Mutating a nanobody against a bacterial TfoX/Sxy family protein

The site on this bacterial TfoX/Sxy family protein posed a problem of mixed chemistry. Its largely helical surface set nonpolar and aromatic side chains among arginines, acidic residues and accessible backbone, so a binder had to cover greasy patches while accommodating the polar groups beside them.

Target sequence: MPSDKSFAAYIADQASDAGVITTRSMMGEFMVYCDGVYTAIIADNRVYVKATEAGRAFIGTPVEGQPYPGAKPCFDIGTRFEDSRWFSHLIRISRQELESKPTGKSRKK

Starting nanobody: QVQLQESGGGLVQPGGSLRLSCAASGSISSFDFMGWYRQPPGKQREWVATIVGSGDIFYADSVKGRFAISRDNAKNTVYLQMNDLKPEDTAVYYCNALGDVRVSWGQGTQVTVSS

The two are predicted to dock like this:
Amino acid sequence: MPSDKSFAAYIADQASDAGVITTRSMMGEFMVYCDGVYTAIIADNRVYVKATEAGRAFIGTPVEGQPYPGAKPCFDIGTRFEDSRWFSHLIRISRQELESKPTGKSRKK
Amino acid sequence: QVQLQESGGGLVQPGGSLRLSCAASGSISSFDFMGWYRQPPGKQREWVATIVGSGDIFYADSVKGRFAISRDNAKNTVYLQMNDLKPEDTAVYYCNALGDVRVSWGQGTQVTVSS
């Protein structure tokens, strides 16, 4: 079974068709960036994609959950990251919306 | 703005086939994706199939091997060929698309699979 670091590396690989994927470790969680835009988070070995209008429509009826206490709801995509082309497309359209409409994590200098 | 209109729904017996169409008005050369969704009676809308701009195609497990999505760019139309239909496929079928600015949804077409 992959560890948290191994899982984060796997998820980055599964999303790699979306752009340049990087991750940052944060208190046992991994923030996932696509072309420098915070787009998803890995918490408790689950993948949560930040909520966007484009992502909601692409998924259809997304399962929403909090990746950690106090977080805004994100899309819990279950095992759908295993379809790397589907997952990469979700990440790309989410990144595009997030970079044009900053969320609760506003840009900082 | 893109407007979407579904057609091709109807009443069909189990084992039968239907072909749904989703006609888009406006440019579709820049669509990120077009997809099919359905809402069974008394249930939440669920995803069925998607075709993305690159041509990649995705299906829900429940329809793999029975349904086929395709696109005709010349007619600005996406199709859903539904074969071996079952009573559980009964639903209102919707298409959507992500275009230049925002997501558009069609009004829906009823598919009823019943003897």
């Amino acid at each position: 079974m992959p560890s948290d670091k191994s899982f984060a590396a796997y998820i980055a690989d599964q999303a790699s068709d979306a752009g340049v994927i990087t991750t940052r470790s944060m208190m046992g969680e991994f923030m996932v960036y696509c072309d420098g835009v915070y787009t998803a988070i890995i918490a408790d070995n689950r993948v949560y994609v930040k909520a966007t209008e484009a992502g909601r429509a692409f998924i259809g009826t997304p399962v929403e959950g909090q990746p950690y206490p106090g977080a805004k709801p994100c899309f819990d995509i279950g095992t759908r990251f295993e379809d790397s082309r589907w997952f990469s497309h979700l990440i790309r359209i989410s990144r595009q919306e997030l970079e044009s409409k900053p969320t609760g994590k506003s840009r900082k200098k | 703005q893109v407007q979407l209109q579904e057609s091709g729904g109807g009443l069909v017996q189990p084992g039968g086939s239907l072909r749904l169409s989703c006609a888009a008005s406006g440019s579709i050369s820049s669509f990120d994706f077009m997809g099919w969704y359905r809402q069974p009676p008394g249930k939440q809308r669920e995803w069925v199939a998607t075709i993305v701009g690159s041509g990649d195609i995705f299906y829900a497990d429940s329809v793999k091997g029975r349904f086929a999505i395709s696109r005709d760019n010349a007619k600005n139309t996406v199709y859903l060929q539904m074969n071996d239909l079952k009573p559980e496929d009964t639903a209102v079928y919707y298409c959507n698309a992500l275009g230049d600015v925002r997501v558009s949804w069609g009004q829906g077409t009823q598919v009823t699979v019943s003897s």

All structures and binding outcomes here were computed, and none was tested by experiment. Residues are numbered sequentially along each chain, without an antibody numbering scheme, and both chains have an F58. Each variant was made from, and compared with, the best design at that point, called the parent.

1. F33W/V52P changed binder F33 in CDR1, which lay against target A57, F58 and I93, and V52 in CDR2, which touched target H89. The predicted outcome for binding was a steep decline. The variant could not be placed reliably on the target. Tryptophan may have crowded the patch, or proline may have distorted CDR2, but the two effects could not be separated.

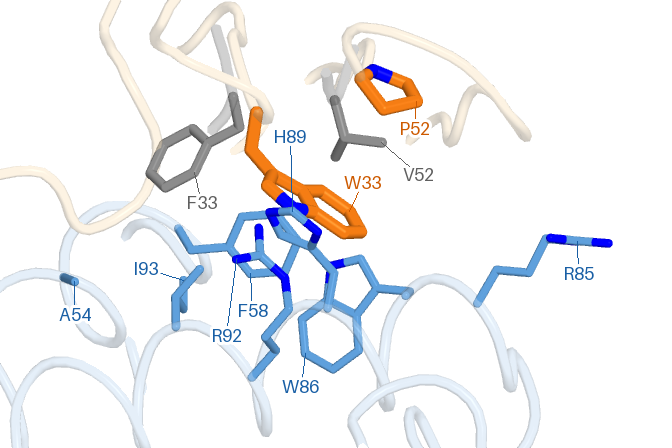
F33W/V52P overlaid on the parent's pose near target F58, H89 and I93, with old side chains gray, new ones orange and target residues blue. In every panel, a dashed line is a polar contact in that particular model; the description keeps to bonds found in a majority of the models.

2. F33I/V103M replaced the same binder ring along with V103, a CDR3 residue resting on target A57. The pair merited a look because it greatly impaired modelled binding. No dependable pose emerged. Isoleucine kept the nonpolar character of phenylalanine but lacked its flat face, which may have mattered, although the longer methionine could equally have been responsible.

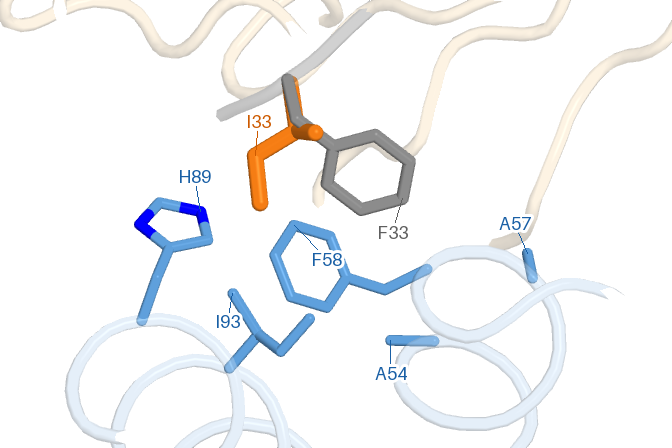
F33I overlaid on the parent's pose beside target A57, F58 and I93.

3. F58L/L98I altered binder F58, which packed against target D83, R85 and W86, and binder L98, which met target A54 and I93. As a result, predicted affinity decreased sharply. The binding geometry became uncertain. Since both positions stayed hydrophobic, the loss suggested that shape mattered at one or both.

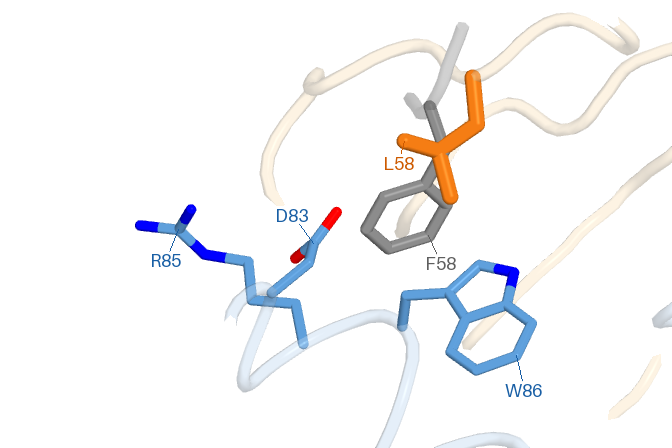
Binder F58L with target D83, R85 and W86.

4. F33W/N96I enlarged the binder ring over target A57, F58 and I93 and replaced binder N96, which hydrogen-bonded to the backbone of target A57. The expectation from modelling was that it weakened binding severely. No trustworthy complex was obtained. Isoleucine's side chain could not supply that hydrogen bond, a plausible cost, but the tryptophan shared with variant 1 also remained suspect.

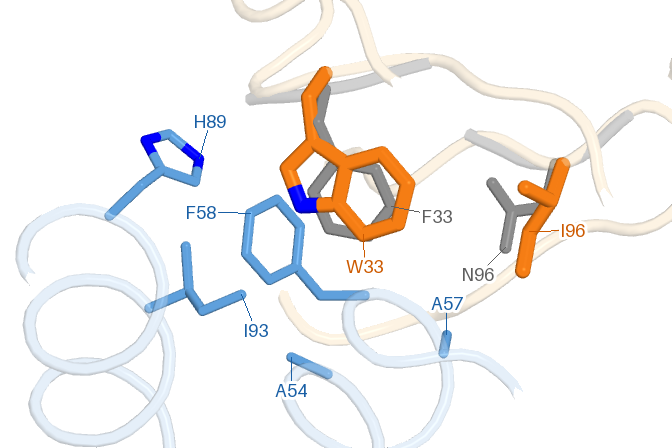
F33W/N96I superposed on the parent's pose near target A54, A57, F58 and I93.

5. V52I/D56S added a carbon to the binder valine beside target H89 and replaced binder D56, the salt-bridge partner of target R85. This variant's affinity was estimated to be far lower than the parent's. Its contacts could not be assigned with confidence. Losing the charge pair was a reasonable explanation, though isoleucine may also have fitted poorly.

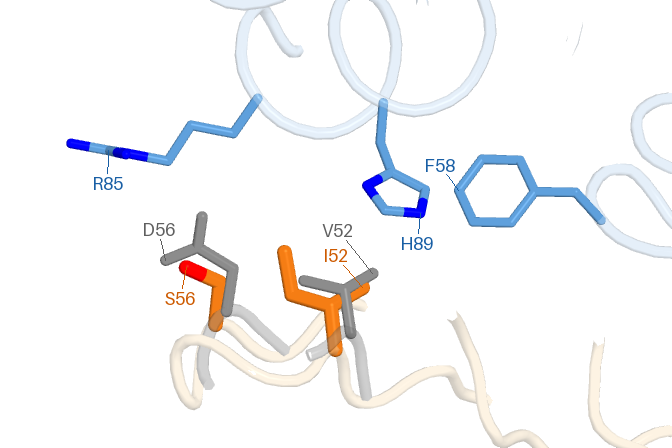
V52I/D56S overlaid on the parent's pose with target F58, R85 and H89.

6. V52H/V103F put rings in place of the binder valines that touched target H89 and A57, respectively. In this variant, predicted recognition of the target was much poorer. The nanobody had no well-defined placement. A polar imidazole may have been a poor neighbor for target H89, or phenylalanine too bulky for the space over target A57.

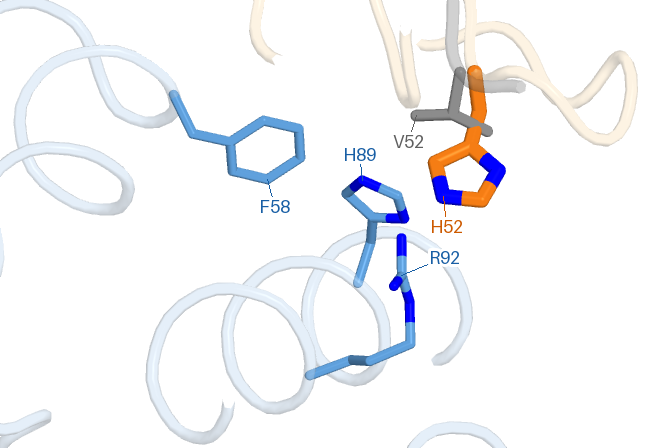
V52H set on the parent's pose near target F58, H89 and R92.

7. V52S/F58I changed two CDR2 residues, the valine against target H89 and the phenylalanine against target D83, R85 and W86. The computed outcome was a large decline in binding, with no reliable pose to inspect. Both replacements offered less nonpolar surface, which probably thinned the packing. As in variant 3, removal of the binder's F58 ring was not tested alone.

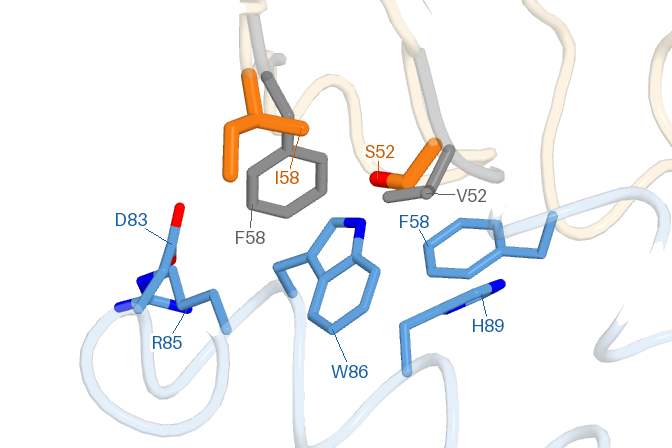
V52S/F58I superposed on the parent's pose beside target F58, R85, W86 and H89.

8. F33L/D56V exchanged the binder ring on target A57, F58 and I93, and the carboxylate paired with target R85, for aliphatic groups. It was notable for badly impairing predicted binding. No convincing arrangement of the complex resulted. Valine could not balance the arginine's charge, and leucine may have covered the nonpolar patch less fully.

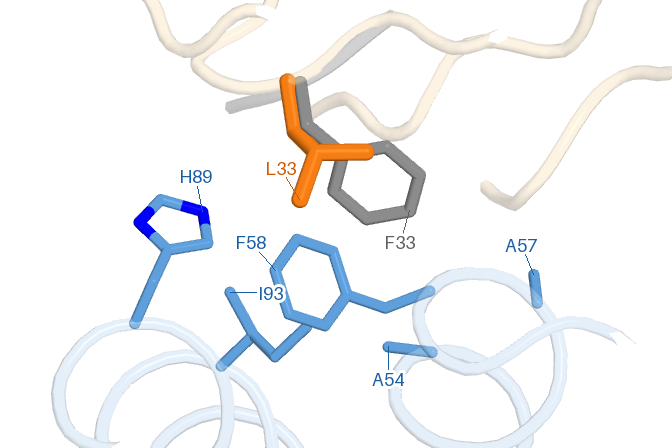
F33L overlaid on the parent's pose with target A57, F58 and I93.

9. V52G/L98T removed the binder side chain next to target H89 and shortened the one lying on target A54 and I93. In consequence, computed affinity fell steeply, and the pose was left unresolved. Both mutations withdrew hydrophobic bulk, possibly opening gaps in the interface, and glycine may also have loosened CDR2.

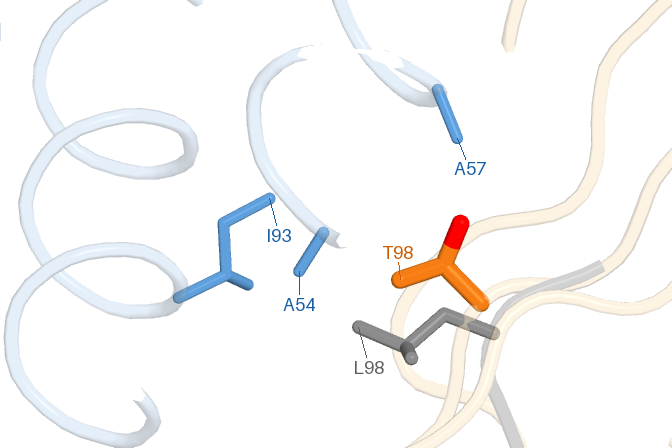
L98T set on the parent's pose beside target A54, A57 and I93.

10. D56I/V103Y replaced the binder aspartate that paired with target R85 and the valine that sat on target A57. The modelled expectation was much weaker binding. New contacts could not be read reliably. The missing charge again offered an explanation, as did the difficulty of fitting a large ring where valine had been.

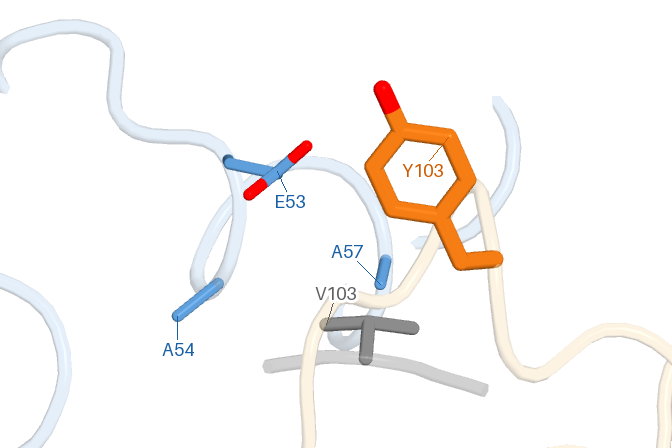
V103Y superposed on the parent's pose near target E53, A54 and A57.

11. V52L/G99R lengthened the binder side chain at target H89 and replaced a CDR3 glycine that had no persistent target contact. The variant's affinity was estimated to be far higher than the parent's, and both mutations were carried forward. Binder L52 kept target H89 and also reached target F58, suggesting that it filled space valine had left open. R99 made no lasting contact, but nearby binder V101 now packed against target Q96 and E97. Replacing a flexible glycine may have reshaped CDR3, although neither mutation could be credited alone.

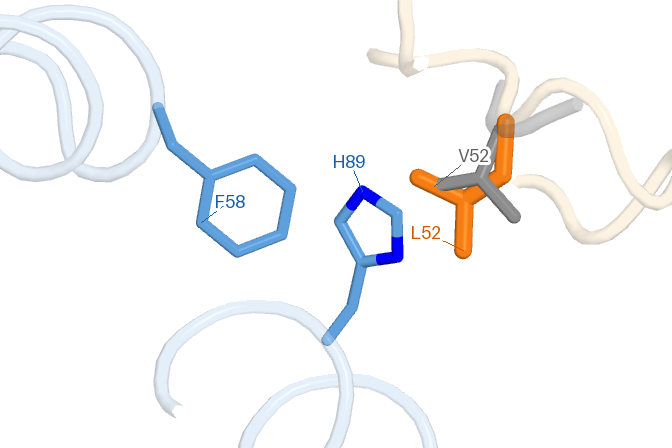
V52L with target F58 and H89.

12. D32E/L52M changed binder L52, which lay against target F58 and H89, and binder D32. That aspartate had paired with target R92 in the starting design, but in this parent it only grazed target H89, I93 and Q96. Predicted recognition of the target was better, and the variant became the parent. E32 formed a salt bridge with target R92, while M52 retained both of leucine's partners. Target H89 also gained a hydrogen bond from binder D56 and packing from binder F58. Glutamate's extra reach probably restored the charge pair, and flexible methionine may have let CDR2 settle closer, but their shares of the gain were unknown.

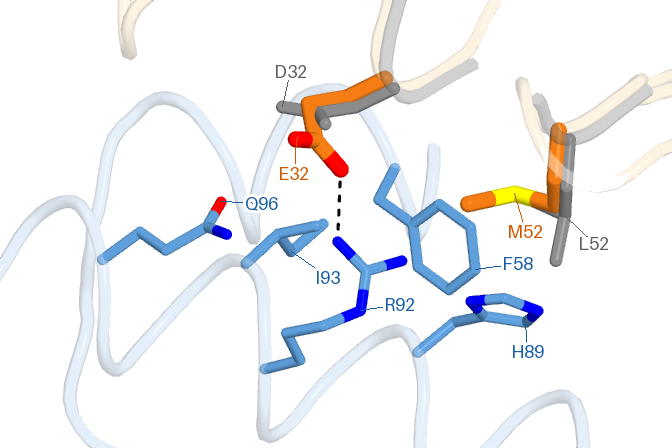
D32E/L52M among target F58, H89, R92, I93 and Q96.

13. T50S/L98F trimmed binder T50, which rested on target F58, and enlarged the leucine on target A54 and I93. The predicted outcome was a large decline in binding. S50 only brushed target F58, and F98 lay against target E53 and A54, no longer packing on I93. Each mutation thus gave up some contact with the target's nonpolar patch, and either loss might have accounted for the result.

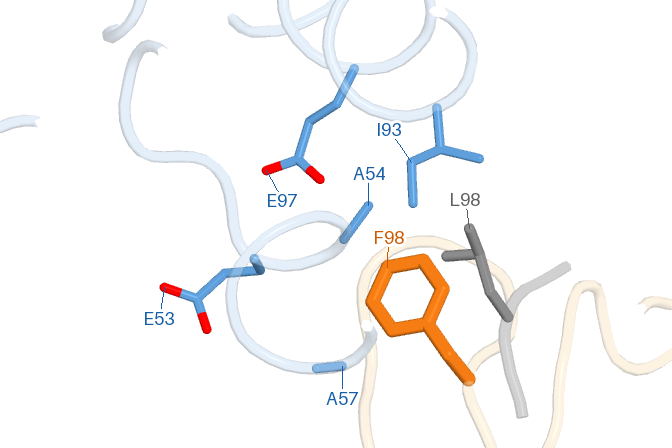
L98F with target E53, A54, A57 and I93.

14. D56Y/V103G replaced binder D56, which packed and formed a salt bridge with target R85 and hydrogen-bonded to target H89, and removed the valine side chain on target A57. The pair deserved attention because it severely impaired computed binding. No credible pose was found. Tyrosine could not reproduce the charge pair, and glycine had little to pack with, so both could have contributed.

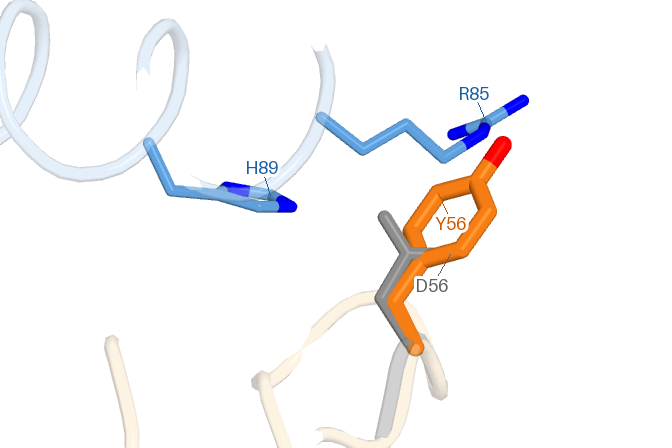
D56Y overlaid on the parent's pose beside target R85 and H89.

15. D56L/F58V substituted the same binder aspartate together with binder F58, which in this parent contacted target R85, W86 and H89. As a result, modelled affinity decreased greatly, and the nanobody's position became indeterminate. The two old side chains had shared target R85 and H89 as partners, so removing charge and ring together probably undermined that part of the interface.

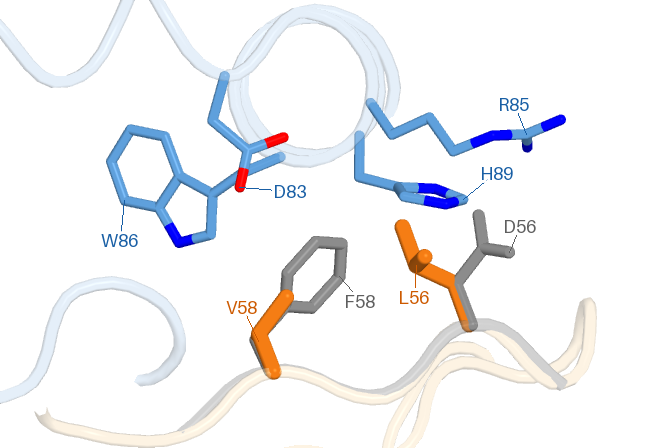
D56L/F58V set on the parent's pose near target D83, R85, W86 and H89.

16. T50I/F58Y made the binder threonine on target F58 larger and nonpolar, and added a hydroxyl to the binder ring on target R85, W86 and H89. The prediction was that it weakened binding, and the parent was kept. I50 still met target F58, while Y58 held target W86 and H89 but lost R85. Hydrogen bonds also disappeared elsewhere, from the backbone of binder R45 to target T61 and from binder N96 to the backbone of target A57. Added bulk at either position may have shifted how the whole nanobody sat.

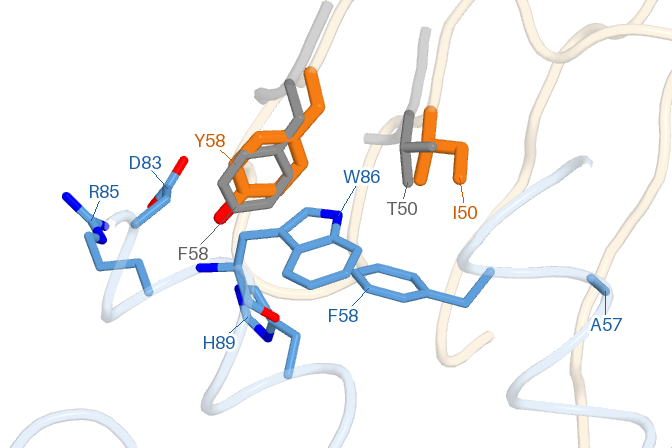
T50I/F58Y with target A57, F58, R85, W86 and H89.

The best design overall was variant 12, which carried D32E/V52M/G99R relative to the start. It was predicted to bind far better than the starting nanobody, and its interface was modelled with confidence.

Final sequence: QVQLQESGGGLVQPGGSLRLSCAASGSISSFEFMGWYRQPPGKQREWVATIMGSGDIFYADSVKGRFAISRDNAKNTVYLQMNDLKPEDTAVYYCNALRDVRVSWGQGTQVTVSS

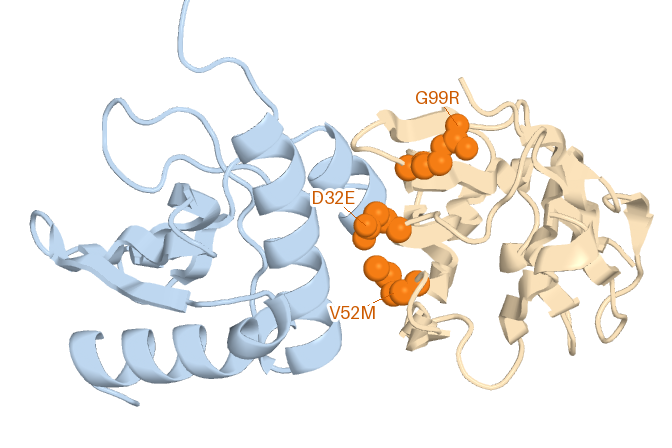
The whole final complex, with the target pale blue, the binder pale orange and the side chains of D32E/V52M/G99R as orange spheres.

The predictions favored a binder that covered target A54, A57, F58 and I93 with closely fitted side chains: aromatic F33, compact T50 and V103, and aliphatic L98. At binder position 52 they favored a longer nonpolar residue, leucine or methionine, spanning target F58 and H89. Binder F58 supplied a ring against target R85, W86 and H89, and binder V101 reached target Q96 and E97 in the improved designs, where any contribution from R99 appeared indirect.

Around this packing, the favored design met the target's arginines with acids, binder E32 at target R92 and binder D56 at target R85. Binder Y37 and N96 hydrogen-bonded to the backbone of target A57, while framework Q44 and R45 engaged target T61 and framework W47 lay on target R80.

The predictions disfavored every variant that removed the charge at binder position 56, replaced the phenylalanines at 33 or 58, or altered T50, N96, L98 or V103. Variants with proline, glycine, isoleucine, serine or histidine at 52 also fared poorly. Because all mutations came in pairs, these cautions applied to the combinations tried and did not establish that any single residue was indispensable.